# Side-chain swaps in a minibinder against MsrA

The target is peptide methionine sulfoxide reductase MsrA.

Target sequence: MTTMEKKATFGAGCFWGVEAAYRQLPGVISTTVGYLGGTLDNPTYRDVCSGRTGHAEVVEVAYDAERITYDDLLTVFWENHDPTTLNRQGPDVGTQYRSAIFYHDDEQKSAAAASKEERERSGRYRRPIITEITPASSFYAAEDYHQQYLEKRGLSSCHIG

Starting binder sequence: GLEELERELERLIAKLAKRFGLKAIPFIFILMRIGALAEEVSEETGGDEAAVNSYIASELKEHLQSMRDDDMLDADIERAILAMIRKYQQ

Backbone model:
């Protein structure tokens, strides 16, 4: 039996909370937290936390497209962070905490752009949405102790934003 | 050691959650990150206690101002953070 597995990648602040939000969704197969969008190859968590690598903290989501849609994942993205703060998420300041959608194909690019425009028109936000929409580049998985960080500590139900 | 730091951070997290509820979540993540970074510094420096303590103190100082700016402190929480800073500066 062949699953319709697809991949989506989002940056929305600290990746621990973002991962927890996606792992609760039926149709999400797996998640991996990591780094993407910067210039340093094979960065450590400490490298990225310096704010000098240009990497975003991201969650790579593998999902079953027959059970959950990319638009469903975009809804979770928009509803679980502030997409109006340049290079920060709440008290977390730095390019690693930026709001970003890293698309894997033209369908995702079109869906992300349409979704951003719809959210902008919604009147929900007091400031313009500044979310970056850019092609996915080389993904670097974060260290094992970062994977499922909140779940491993029994904190998966913590709400962000 | 790092086990003591973890307990101190857990107590501070509990104070924040009790006082501010869900509004404290971003700062709870900051405190949990300080624990994770301290562990990484320890691994990278081969357990250099001075390097680890300096990192902890520096991170706590940086985020104390952020918490002040967002009104995420009361007298008890601020005293607890300042006590930790003084401890790890030594």
């Amino acid at each position: 039996m062949t699953t319709m597995e697809k991949k989506a990648t989002f940056g929305a602040g600290c990746f621990w909370g973002v991962e927890a939000a996606y792992r609760q969704l039926p149709g999400v197969i797996s998640t991996t937290v990591g780094y993407l969008g910067g210039t340093l190859d094979n960065p450590t968590y400490r490298d990225v936390c310096s704010g000098r690598t240009g990497h975003a903290e991201v969650v790579e989501v593998a999902y079953d497209a027959e059970r959950i849609t990319y638009d469903d994942l975009l809804t979770v993205f928009w509803e679980n962070h502030d997409p109006t703060t340049l290079n920060r998420q709440g008290p977390d300041v730095g390019t690693q905490y930026r709001s970003a959608i890293f698309y894997h194909d033209d369908e995702q690019k079109s869906a992300a752009a349409a979704s951003k425009e719809e959210r902008e028109r919604s009147g929900r936000y007091r400031r313009p949405i500044i979310t970056e929409i850019t092609p996915a580049s080389s993904f670097y998985a974060a260290e094992d102790y970062h994977q499922q960080y909140l779940e491993k500590r029994g904190l998966s139900s913590c709400h962000i934003g | 050691g790092l086990e003591e730091l973890e307990r101190e951070l857990e107590r501070l997290i509990a104070k924040l959650a009790k006082r501010f509820g869900l509004k404290a979540i971003p700062f709870i993540f900051i405190l949990m990150r300080i624990g994770a970074l301290a562990e990484e510094v320890s691994e990278e420096t081969g357990g250099d206690e001075a390097a680890v303590n300096s990192y902890i103190a520096s991170e706590l100082k940086e985020h104390l101002q952020s918490m002040r700016d967002d009104d995420m402190l009361d007298a008890d929480i601020e005293r607890a953070i300042l006590a930790m800073i003084r401890k790890y500066q030594q």

Every structure here is a prediction, and every binding outcome is inferred from those predictions rather than measured.

1. What does P26->Y do in the binder's second helix? Result: The mutant scores below the starting design, our first baseline. P26 rests against the target's P91, whereas the tyrosine version cannot be placed on MsrA with confidence. The larger ring may be awkward in this setting, but there are no reliable new contacts to confirm that.

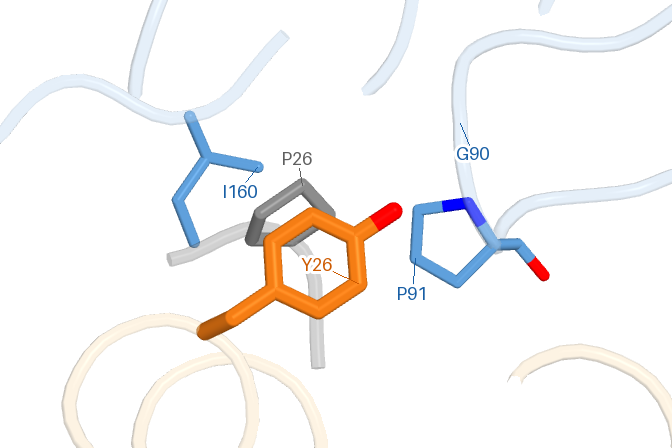
P26->Y near target G90, P91 and I160, with the old side chain in gray, the new one in orange and target residues in blue. In every panel, a dashed line is a polar contact in that particular model; the text goes by what most predictions agree on, which may be fewer bonds.

2. How does F27->H fare, one position along? Result: It scores about level with the baseline, which stays as it is. Both phenylalanine and histidine lie against target P91, suggesting that a smaller, more polar ring can supply much the same contact.

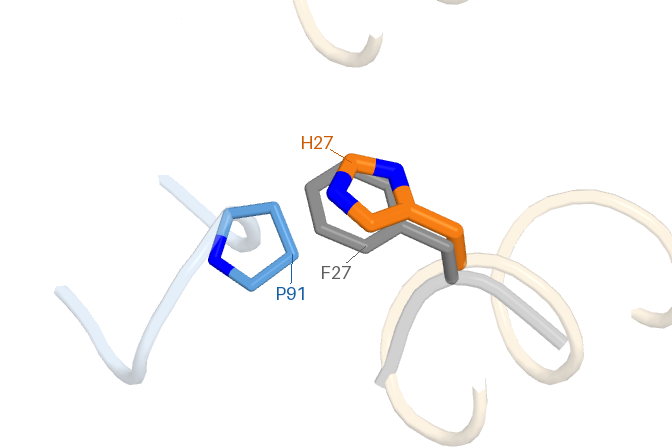
F27->H beside the target's P91.

3. What happens with P26->G/I30->K? Result: The pair is expected to make little difference and is not kept. Both original residues press on target P91. Glycine only grazes it, while lysine maintains the contact, probably through the hydrocarbon stretch of its side chain.

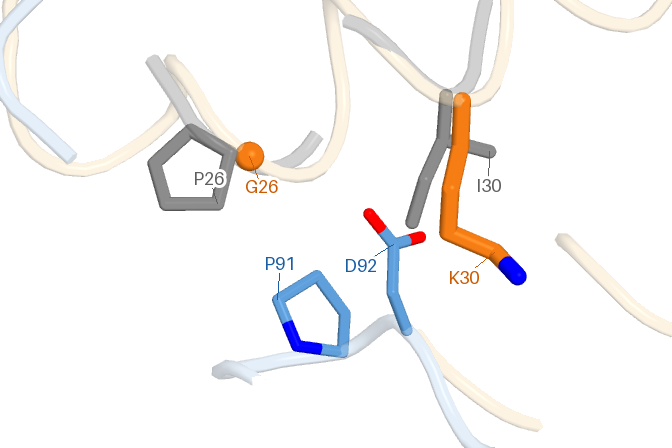
P26->G/I30->K with target P91 and D92.

4. What about R19->N/Y55->T, in the binder's first and third helices? Result: These swaps are expected to hurt. R19 has no consistent target contact and Y55 only brushes target R46, yet the mutant has no dependable binding position. The contacts do not explain this, though an effect on the binder's own fold is possible.

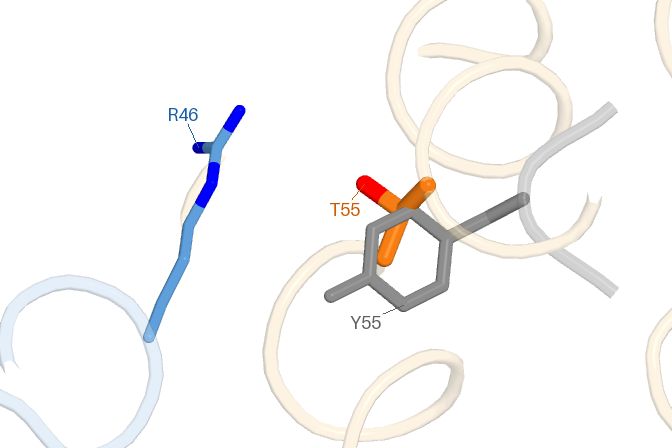
The Y55->T swap near target R46.

5. How does E44->W compare, back on the second helix? Result: It scores below the baseline. E44 forms a salt bridge with target R46, and with tryptophan the modelled complex becomes uncertain. The swap both removes a charge and adds a bulky ring, so the lost bridge need not be the cause.

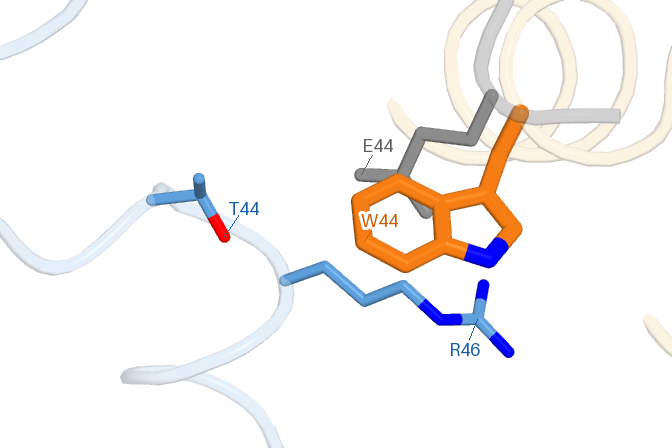
E44->W alongside target T44 and R46.

6. What does adding a hydroxyl through F29->Y do? Result: It is expected to hurt. F29 nestles against target G17, L150 and I160, while the tyrosine mutant has no clear placement. A plausible reading is that this largely nonpolar spot has little room for a hydroxyl, or no hydrogen-bond partner for it.

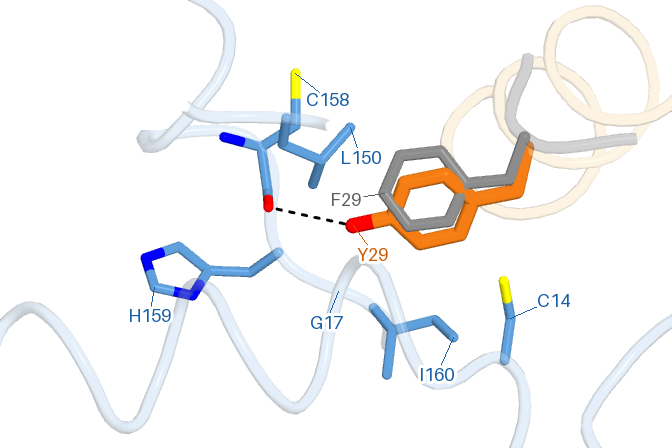
F29->Y among target C14, G17, L150 and I160.

7. Where does I25->M/F27->Y/V41->L land? Result: It scores far above the baseline, and all three swaps carry forward. I25 only skims target H159 and I160, but M25 settles against C158. Y27 keeps the contact with target P91, L41 keeps the one with R46, and the binder's P26 gains target I160. Flexible methionine may fit the target's C-terminal loop better, although no single swap can take the credit.

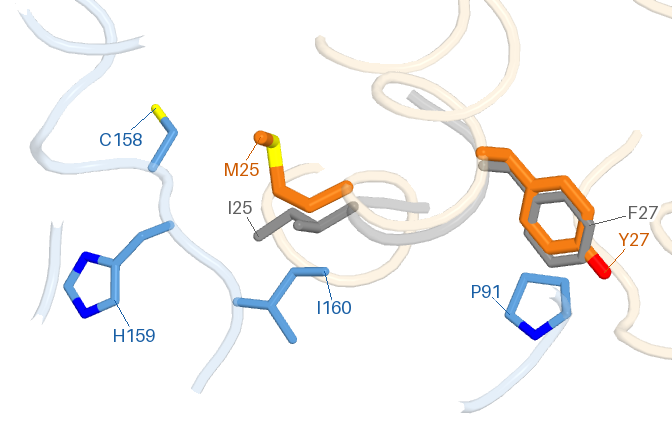
I25->M/F27->Y with target P91, C158, H159 and I160.

8. What comes of A36->V, midway along the second helix? Result: The swap is expected to help and joins the baseline. Alanine hardly reaches target Y145, whereas valine meets W16, Y45, Y145 and Y149. Its extra methyl groups appear to fill a hollow lined by these aromatic rings. Elsewhere, contact with target I160 passes from the binder's P26 to its L22.

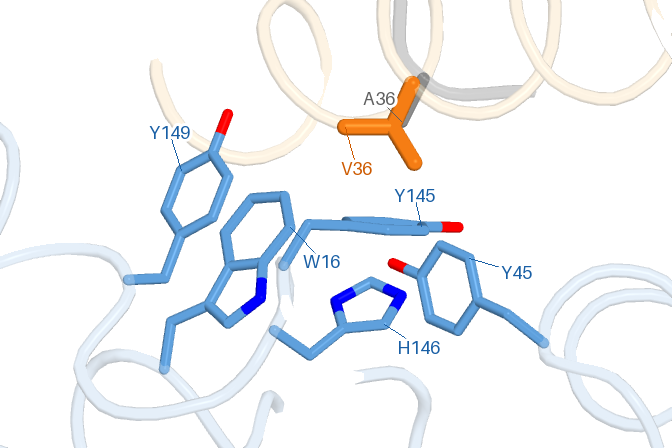
A36->V amid target W16, Y45, Y145, H146 and Y149.

9. How does P26->Y/E44->K do on this baseline? Result: The mutant scores above it, and both swaps are kept. Y26 retains target P91 and adds Q89 and I160, while K44 gives up the salt bridge to target R46 and finds no steady partner. The binder's M25 gains target H159, and its L22 loses I160. Tyrosine's broader surface may be useful here. Since it scored below the start when tried alone, its effect seems to depend on K44 or the intervening swaps, unless K44 itself supplies the gain.

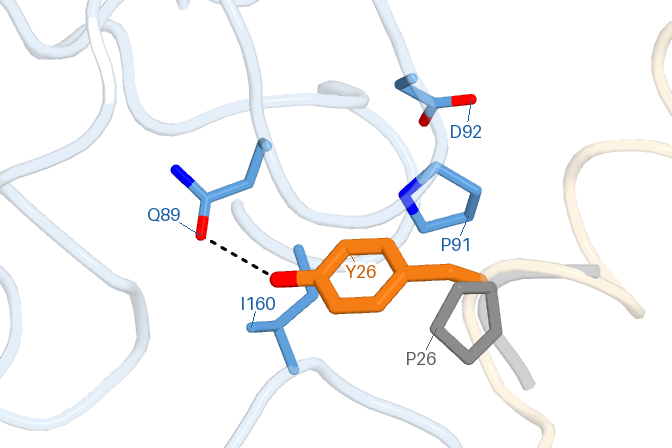
P26->Y beside target Q89, P91, D92 and I160.

10. What is the effect of L41->Y? Result: It scores far below the baseline. Leucine and tyrosine both lie against target R46, so the contacts alone do not account for the drop. Perhaps the long, rigid ring fits less comfortably beside the arginine than leucine does.

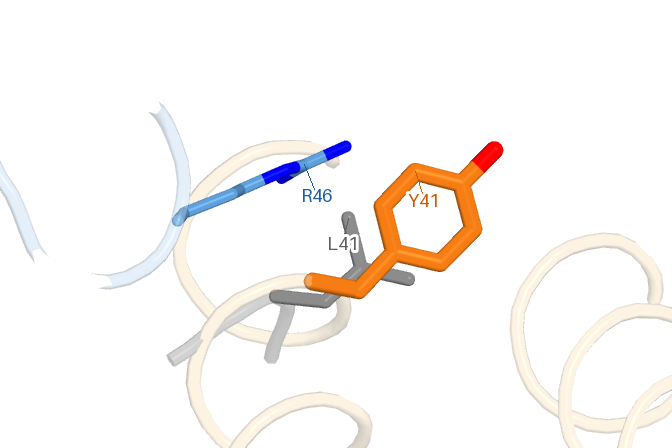
L41->Y next to the target's R46.

11. What follows from E3->S/M25->V/L41->V? Result: The combination is expected to hurt. M25 lies along target C158, H159 and I160, but valine only grazes the first two. V41 loses steady contact with target R46, and position 3, in the binder's first helix, has no regular partner either way. The shorter valines probably lack reach, though their effects cannot be separated.

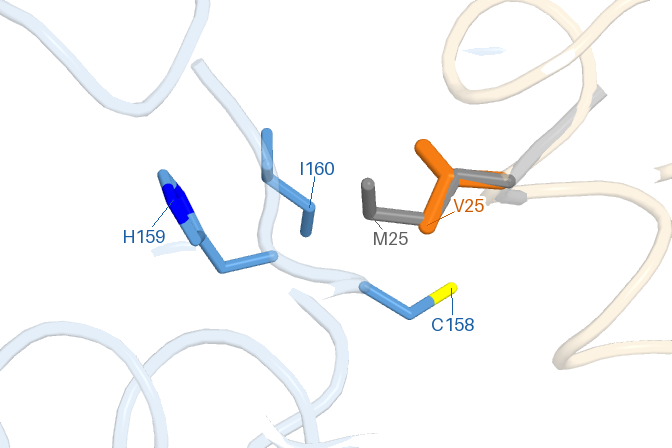
M25->V with target C158, H159 and I160.

12. How does Y26->G/F29->E/S66->T turn out? Result: This mutant scores far below the baseline. Glycine trades Y26's contacts with target Q89, P91 and I160 for a faint touch on P91 and D92. F29 sits against target C14, W16, G17 and L150; glutamate keeps C14 and hydrogen-bonds to the G17 backbone, but brings its negative charge near target D92. T66, in the binder's third helix, just brushes target P91, and the binder's M25 loses I160. Reduced packing and charge repulsion are both plausible contributors.

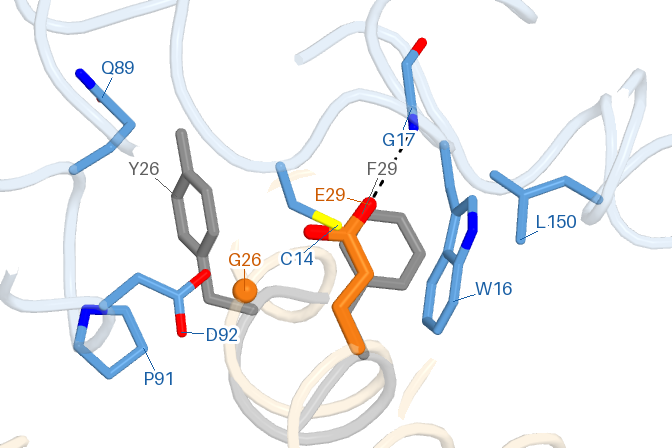
Y26->G/F29->E with target residues including C14, W16, G17, P91 and D92.

13. What about Y26->S/I30->A/M32->I? Result: These swaps are expected to hurt greatly. In the baseline, Y26 and I30 both cover target P91, and M32 leans on target W16 and Y149. The mutant yields no trustworthy arrangement. Shrinking two side chains and adding a branch to a third may disrupt too much of the contact surface at once.

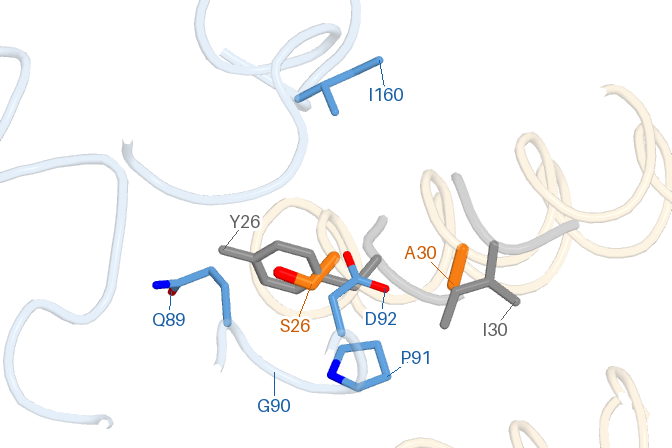
Y26->S/I30->A near target Q89, G90, P91, D92 and I160.

14. Where does Y26->P/M32->H/L37->E stand? Result: It scores far below the baseline. L37 normally touches target Y45, R46 and C49, and this mutant's position on MsrA is unresolved. It removes the Y26 ring from target P91 and puts polar groups in place of two hydrophobic residues that face target aromatics. Any of these changes could be responsible.

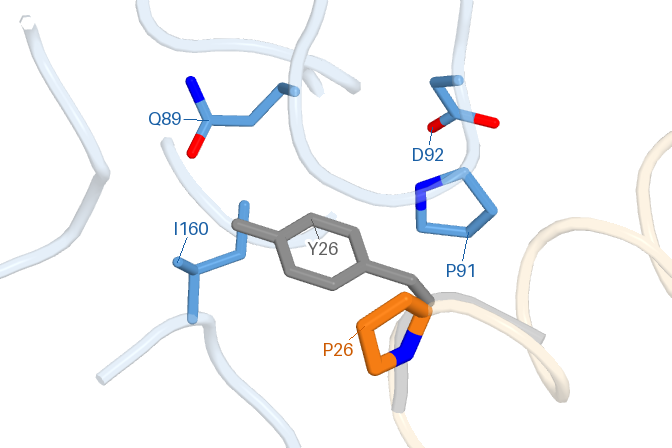
Y26->P, with the mutant overlaid on the earlier design's pose, near target Q89, P91, D92 and I160.

15. What happens when hydrophobic residues are exchanged in F29->L/M32->V/L37->I? Result: The set is expected to hurt badly. The original side chains span target residues including W16, L150, Y149 and Y45, but no reliable complex emerges with their replacements. All three stay nonpolar, which suggests that size and shape matter at one or more of these positions.

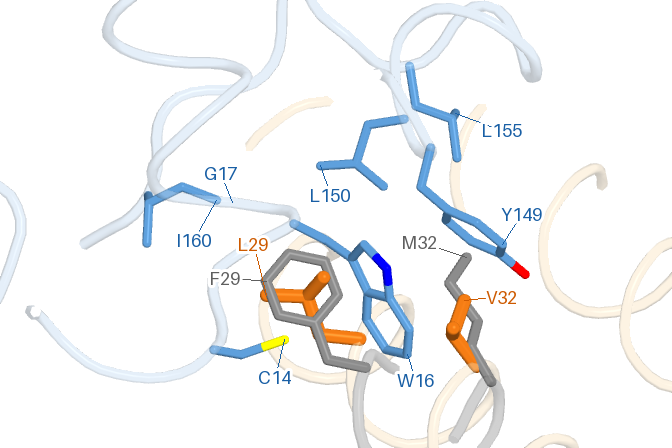
F29->L/M32->V with target residues including W16, G17, Y149 and L150.

16. What does F29->R do on its own? Result: It scores far below the baseline. Phenylalanine fits against target C14, W16, G17 and L150, while the arginine mutant's placement is too uncertain to read. Burying a charge here is probably costly, in keeping with the earlier mutant carrying glutamate at this position.

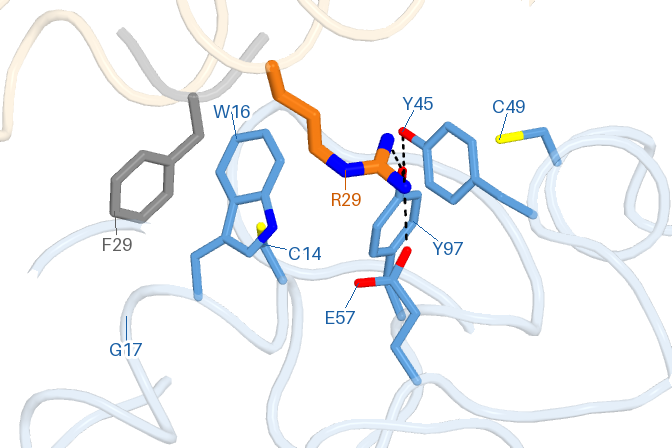
F29->R with target residues including C14, W16, Y45, E57 and Y97.

17. How does M25->Y/L41->Y compare? Result: The pair scores far below the baseline. Y25 keeps target C158 and H159 but loses I160, and Y41 still meets target R46. The binder's Y26 and F29 gain target G90 and C158, respectively, so the contacts offer no simple explanation. Because L41->Y alone already gives a large drop, this says little about tyrosine at 25.

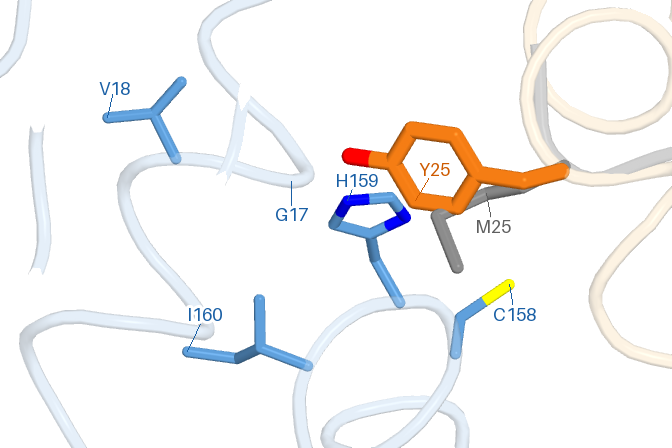
M25->Y near target G17, V18, C158, H159 and I160.

The best design overall is mutant 9, which carries I25->M/P26->Y/F27->Y/A36->V/V41->L/E44->K. It scores far above the start, and its interface is predicted with confidence.

Final binder sequence: GLEELERELERLIAKLAKRFGLKAMYYIFILMRIGVLAEELSEKTGGDEAAVNSYIASELKEHLQSMRDDDMLDADIERAILAMIRKYQQ

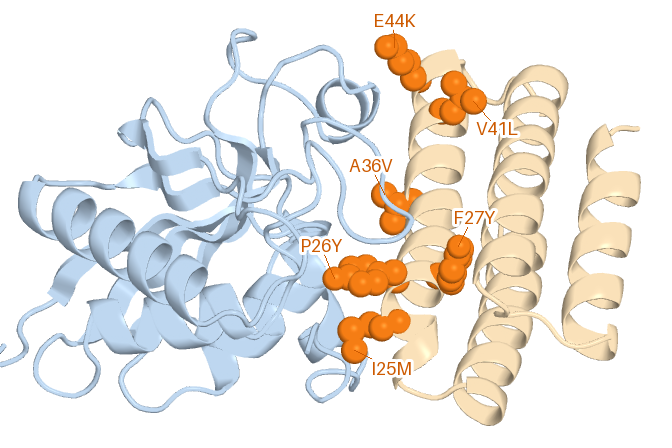
The whole final complex, with the target in pale blue, the binder in pale orange and side chains that differ from the start as orange spheres.

The predictions favor a binder whose second helix presents a closely fitted, mostly hydrophobic face. At its center, they prefer phenylalanine at 29, against target C14, W16, G17 and L150, and valine over alanine at 36, among the target's aromatic rings. M32 and L37 flank these, and leucine at 41 suits target R46. Toward one end, flexible M25 follows the target's C158 to I160 loop, with L22 alongside, while Y26, Y27 and I30 surround target P91. Support for M25, Y26, M32 and L37 comes from combined swaps, so it is less direct.

The binder's R33 makes a salt bridge with target D92 and hydrogen bonds with Y45 and Y97, and its E40 hydrogen-bonds to target Y145. Neither is varied, so their value is inferred from contacts alone. The salt bridge from position 44 appears dispensable, and positions 27 and 30 show some tolerance in the starting design.

The predictions disfavor a hydroxyl or a charge at 29, tyrosine at 41, tryptophan at 44, and trimming or reshaping several of the central packing residues together.